# Editing a minibinder against an actinomycete cold shock domain

The binder covers a patch of strands, loops and a short helix on a cold shock domain-containing protein from Actinomycetes. This surface mixes exposed aromatic rings with valines, serines and charged side chains.

Target sequence: MADGNSTGRIDGVVEWFDAEQGWGALSSVETPGGCFVHFSAIATDGYRALAAGQRVRFVAEHLDFLQDGYSYRAVRVIPSELRGTQASSRNITSE

Starting binder, 63 residues: PSSFYKYFSKKELEIIYDILYKIFKELVGPEIPEDSDEFYLYFSRFFFGFLEILTSIKKKLLQ

Co-folded model of the target and the binder:
């Protein structure tokens, strides 16, 4: 069910994340001014933390108020699959 | 809305998260898949809404 105030899954980058407090900000062209992210939005089985510069896909909600100065708040953050570094190409071979 | 992280430690928030996640999953589990974006959209609203209430209570208790 789509919500009028939420995005679809968009690409972004972690601007910063305070692991002690468990929150930070994401950057995306789809979320002008940045996007608040709390550890509770991180879709992972393990420890919920992010690192600056990490690429993510995420869903954001446009808020009617400011969350610590941000108009967007992350709903779900999906860390990239195990890439280590950016992999820009892949080959698919038919079987 | 309040800066809840000023009134609760990360550990306390993790405890609250775990409790609310189990409650929310029980309430919506058959209807909304746990790995869907829809689940987290509504859970996000539930979680942060609850934190607003708890923060208000904590503020009153601390004066």
């Amino acid at each position: 069910m789509a919500d009028g105030n939420s995005t679809g899954r968009i690409d972004g980058v972690v601007e910063w994340f305070d692991a002690e407090q468990g929150w930070g900000a994401l950057s995306s062209v789809e979320t002008p001014g940045g996007c608040f992210v709390h550890f509770s939005a991180i879709a992972t089985d393990g420890y919920r933390a992010l690192a600056a510069g990490q690429r993510v896909r995420f869903v954001a909600e446009h808020l009617d108020f400011l969350q610590d100065g941000y108009s967007y708040r992350a709903v779900r953050v999906i860390p990239s699959e195990l890439r280590g570094t950016q992999a820009s190409s892949r080959n698919i071979t038919s079987e | 809305p309040s800066s809840f992280y000023k009134y609760f430690s990360k550990k306390e928030l993790e405890i609250i998260y775990d409790i609310l996640y189990k409650i929310f999953k029980e309430l919506v589990g058959p209807e909304i898949p746990e790995d869907s974006d829809e689940f987290y959209l509504y859970f996000s609203r539930f979680f942060f809404g609850f934190l607003e209430i708890l923060t208000s209570i904590k503020k009153k208790l601390l004066q």

The binder's N-terminal loop lies against target Trp23, Phe36, His38 and Asp68. Its helix 1 covers target Phe39, Ser40 and Arg48, while helix 2 crosses the strands bearing target Glu61, Arg73, Val75 and Arg76.

Structures and binding changes alike come from prediction, not from the lab. Each variant edits the working design, meaning the best binder so far, and is compared with it.

## Tyr40→Trp

Consider Tyr40→Trp, which is predicted to improve binding. Both residues rest against target Arg76 from helix 2, and the larger indole may offer the arginine a broader face for cation–π contact. Although binder Asp37 loses its salt bridge to that arginine, Trp40 enters the working design.

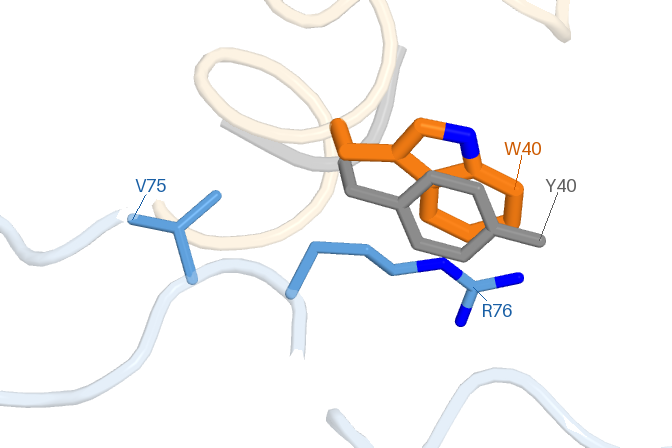
Tyr40→Trp beside target Val75 and Arg76, with the old side chain gray, the new one orange and target residues blue. In every panel, a dashed line is a polar contact in that particular model; the text goes by what most predictions agree on, which may be fewer bonds.

## Trp40→Gln

Against the working design, Trp40→Gln loses on predicted binding. Glutamine still meets target Arg76, and binder Asp35 gains a backbone hydrogen bond to that residue. The order of Trp, then Tyr or Gln, suggests that a broad aromatic face is useful here. Trp40 stays.

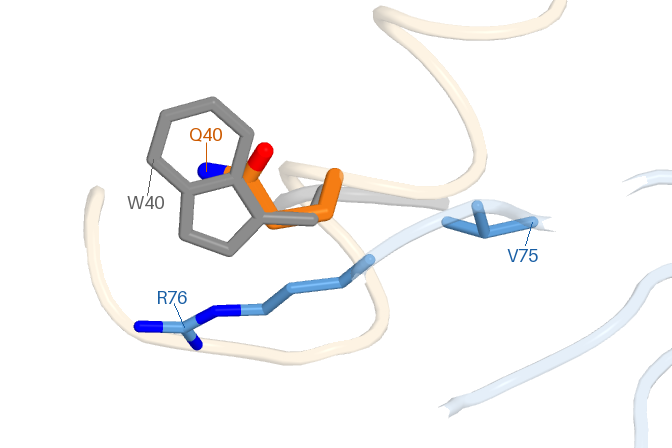
Trp40→Gln beside target Val75 and Arg76.

## Arg45→Glu

The Arg45→Glu substitution reduces predicted affinity. A salt bridge from helix 2 to target Glu61 gives way to neighbouring negative charges, which probably repel. Binder Phe4 also loses contact with target Phe36. Arg45 is retained.

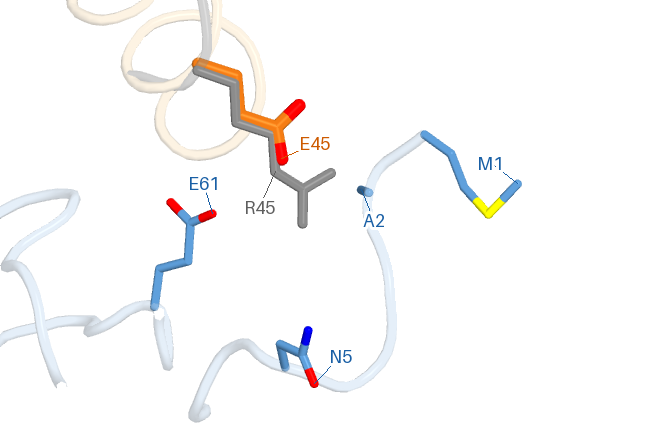
Arg45→Glu with target Met1, Ala2, Asn5 and Glu61.

## Phe48→Glu

Phe48→Glu renders the binder far less potent in predicted binding. The helix 2 ring lies against target His38 and Arg73. Glutamate forms a salt bridge with that arginine but leaves the histidine and approaches the like charge of target Glu61. Binder Phe4 and Leu41 also part from target Phe36 and Ser6, respectively. The salt bridge apparently cannot repay these costs, so Phe48 stays.

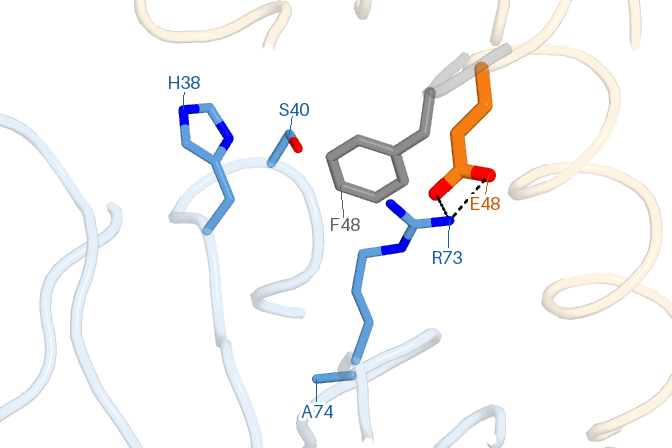
Phe48→Glu with target His38, Ser40, Arg73 and Ala74.

## Phe47→Leu

Swapping in Phe47→Leu is expected to leave an about equally good binder. Phenylalanine on helix 2 sits against target Ser40, which leucine only grazes. A ring therefore seems dispensable when a suitable hydrophobic side chain replaces it. The working design keeps Phe47.

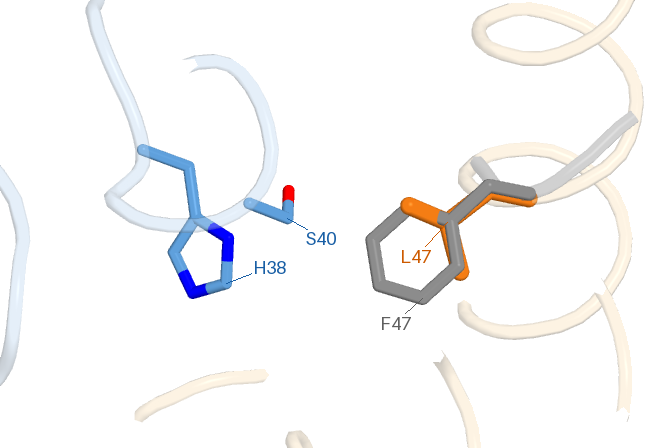
Phe47→Leu near target His38 and Ser40.

## Tyr17→Glu

Consider Tyr17→Glu, which improves computed binding. Tyrosine on helix 1 leans on target Ser40 and Arg48. Glutamate keeps the serine contact and forms a salt bridge with the arginine, a charge match that plausibly explains the gain. Binder Asp37 also comes against target Val59. Glu17 is carried forward.

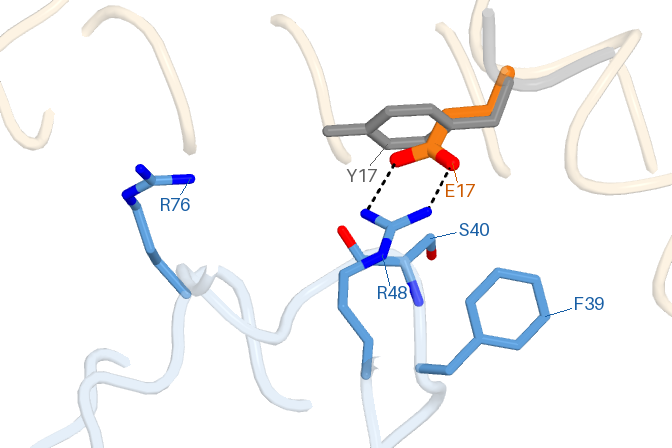
Tyr17→Glu with target Phe39, Ser40, Arg48 and Arg76.

## Leu41→Tyr

Against the working design, Leu41→Tyr roughly ties on predicted binding. Either side chain reaches target Ser6, Glu61 and Val75 from helix 2, though binder Arg45 no longer nestles against that glutamate. The site appears to accept a ring without rewarding it. Leu41 stays.

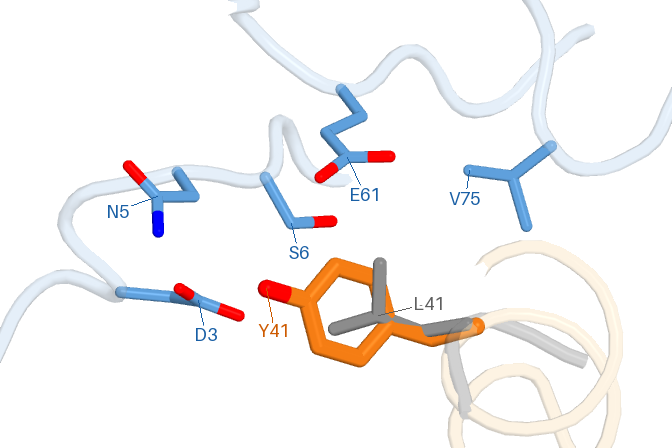
Leu41→Tyr among target Asp3, Asn5, Ser6, Glu61 and Val75.

## Leu41→Ile

The Leu41→Ile substitution is about neutral for predicted affinity. Isoleucine keeps target Ser6 but trades target Glu61 and Val75 for Val59, which binder Asp37 stops touching. The exact shape at position 41 seems to matter little among these bulky residues. Leu41 is retained.

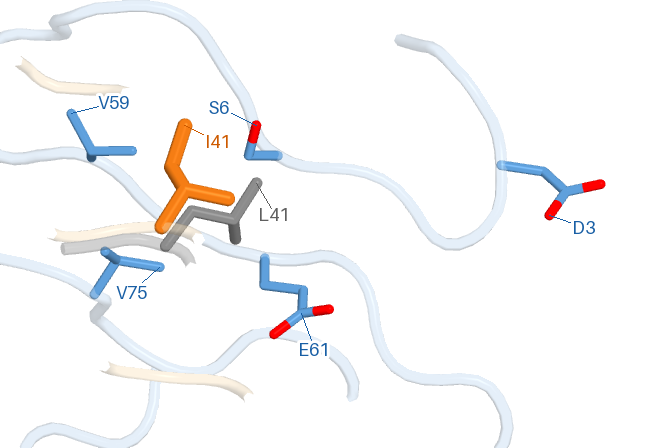
Leu41→Ile among target Asp3, Ser6, Val59, Glu61 and Val75.

## Phe48→Ser

Phe48→Ser makes modelled binding far weaker. Serine loses target His38 and only brushes target Arg73. Along helix 2, binder Asp37 and Ser44 also lose target Val59 and Val75, respectively. Since serine adds no charge, removing the large ring seems sufficient to do the damage. Phe48 stays.

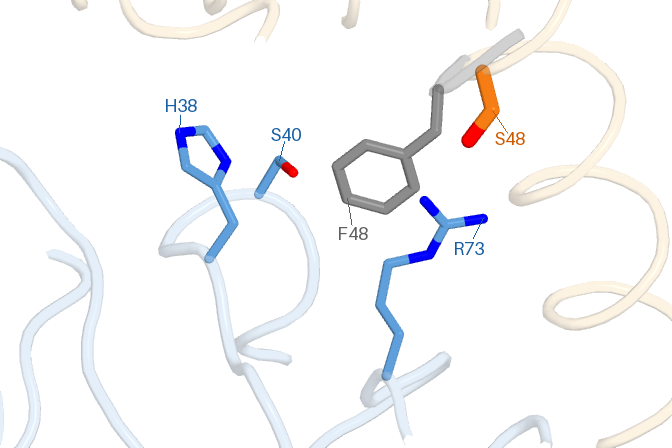
Phe48→Ser with target His38, Ser40 and Arg73.

## Phe4→Pro

Swapping in Phe4→Pro is predicted to leave a weaker binder. Phenylalanine in the N-terminal loop lies against target Phe36 and His38, whereas proline finds no lasting contact. The loop probably loses an aromatic anchor, and the edit is dropped.

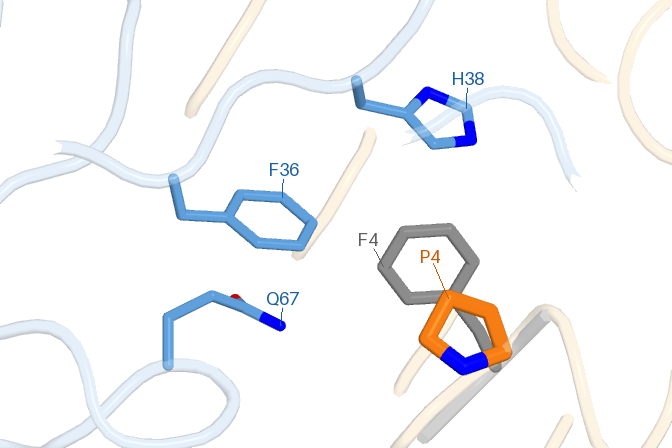
Phe4→Pro near target Phe36, His38 and Gln67.

## Phe48→Glu with Glu17 present

Consider Phe48→Glu again, which greatly worsens predicted binding in this background too. Glutamate both touches target Arg73 and forms a salt bridge with it, but lacks the ring's contact with target His38. Binder Tyr5 settles against that histidine and stops resting on target Asp68. No close approach to target Glu61 appears this time, which again points to the missing ring. Phe48 is retained.

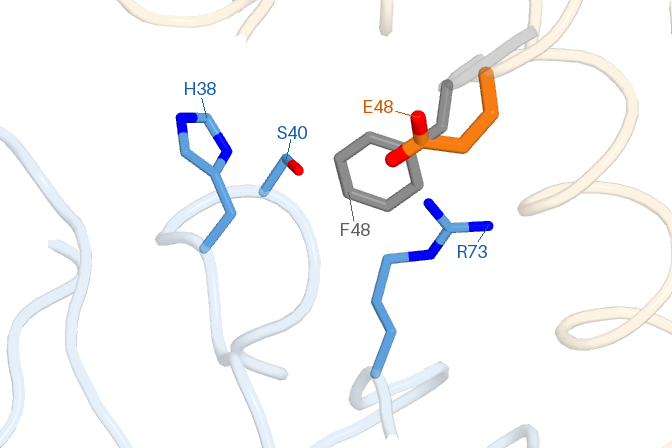
Phe48→Glu with target His38, Ser40 and Arg73.

## Phe47→Ile

Against the working design, Phe47→Ile loses on computed binding. Contact with target Ser40 becomes marginal, and binder Asp37 leaves target Val59. Meanwhile, binder Lys10 gains a hydrogen bond to target Tyr47, and binder Leu41 reaches target Asp3.

Leucine at position 47 grazes the serine too, so the contacts do not clearly explain the difference. Isoleucine's β-branch may suit the helix less well. Phe47 stays.

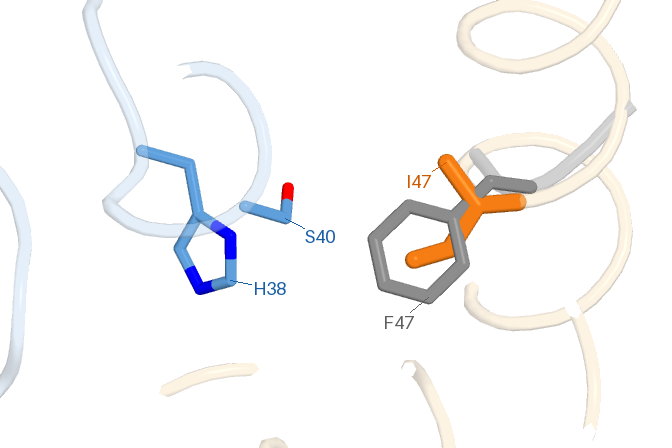
Phe47→Ile near target His38 and Ser40.

## Phe4→Lys

The Phe4→Lys substitution lowers predicted affinity. Lysine gives up target Phe36 and His38 and merely skims target Asp68. Binder Tyr5 loses its hydrogen bond and packing with that aspartate, and binder Asp37 loses target Val59. As with proline, the missing aromatic contact is a likely cause. Phe4 is retained.

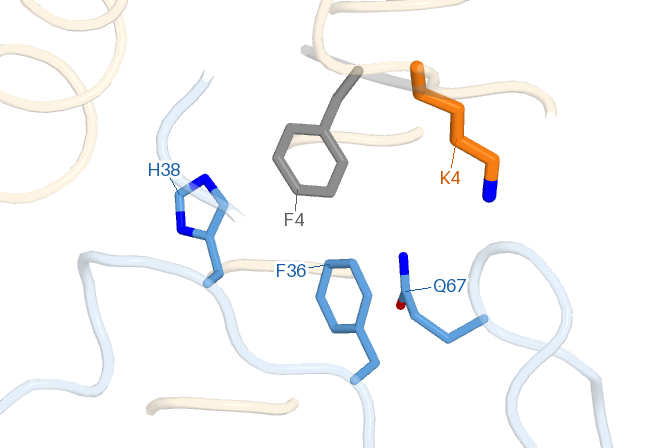
Phe4→Lys near target Phe36, His38 and Gln67.

## Leu13→Gln

Leu13→Gln renders the binder more potent in predicted binding. Glutamine on helix 1 preserves leucine's contact with target Phe39 and adds a hydrogen bond to target His38. Its methylenes plausibly supply the packing while its amide serves the polar neighbour. Elsewhere, binder Lys10 gains contact with target Gly22, and binder Ser44 loses target Val75. Gln13 joins the working design.

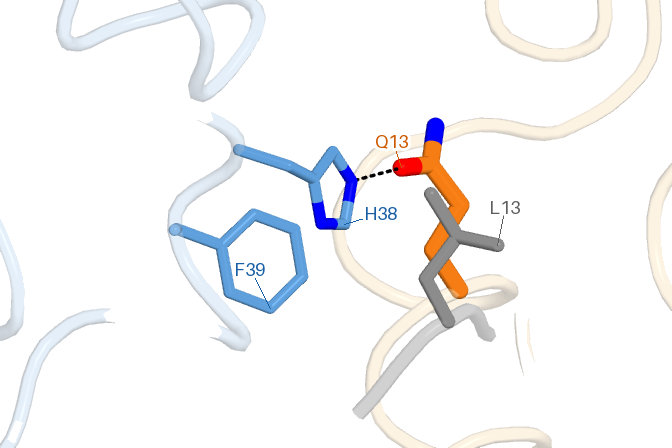
Leu13→Gln beside target His38 and Phe39.

## Asp35→Ala

Swapping in Asp35→Ala is expected to leave binding about the same. Both residues make only glancing contact with target Arg9 from the loop before helix 2, so the carboxylate appears to contribute little. Asp35 stays.

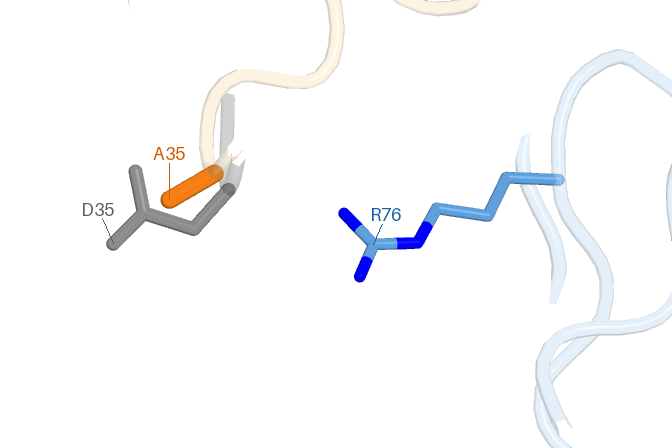
Asp35→Ala with target Arg76.

## Phe47→Ser

Consider Phe47→Ser, which greatly weakens predicted binding. In this working design, the ring rests on target His38 and Ser40. Serine holds no consistent contact, the binder shifts on the target, and binder Arg45 no longer lies snugly against target Glu61. Taken with leucine and isoleucine, this suggests that hydrophobic bulk here helps seat helix 2. Phe47 is retained.

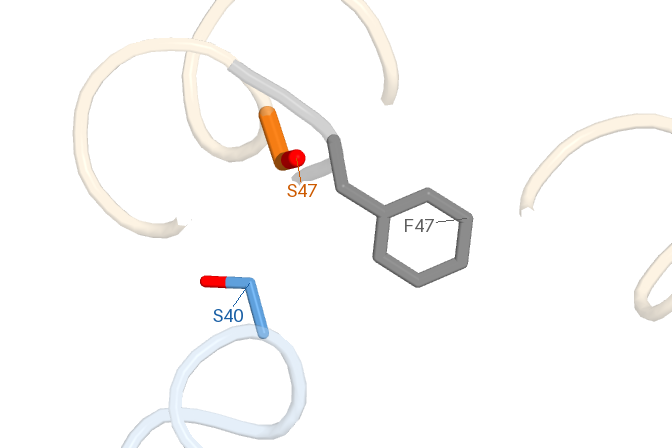
Phe47→Ser near target Ser40, with the old binder laid onto the new pose.

## The resulting design

The best design carries Tyr40→Trp, Tyr17→Glu and Leu13→Gln. Its predicted binding is far better than that of the starting design, and its interface is modelled with confidence.

Final sequence: PSSFYKYFSKKEQEIIEDILYKIFKELVGPEIPEDSDEFWLYFSRFFFGFLEILTSIKKKLLQ

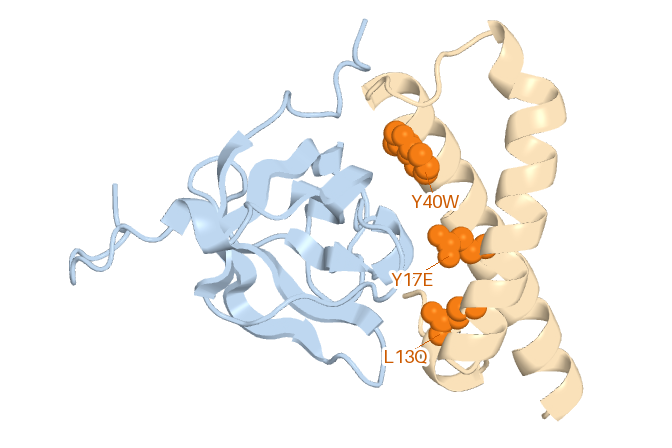
The whole final complex, with the target pale blue, the binder pale orange and side chains that differ from the start as orange spheres.

## What this target wants from a binder

The predictions favor large hydrophobic side chains around target His38. Binder Phe48 and Phe4 do better than every replacement tried, while position 47 accepts phenylalanine or leucine.

Around this cluster, they favor side chains matched to individual neighbours. Binder Gln13 offers an amide to target His38 while still covering target Phe39. Binder Glu17 and Arg45 supply opposite charges to target Arg48 and Glu61, respectively, and binder Trp40 presents a broad ring to target Arg76. Binder position 41 tolerates leucine, isoleucine or tyrosine, and position 35 tolerates alanine.

On the binder, the predictions argue most strongly against serine at 47 or 48 and glutamate at 48, even though the latter makes a salt bridge. They also disfavor isoleucine at 47, proline or lysine at 4, glutamine at 40 and glutamate at 45. The polar edits that improve predicted binding keep an existing contact while adding a complementary partner.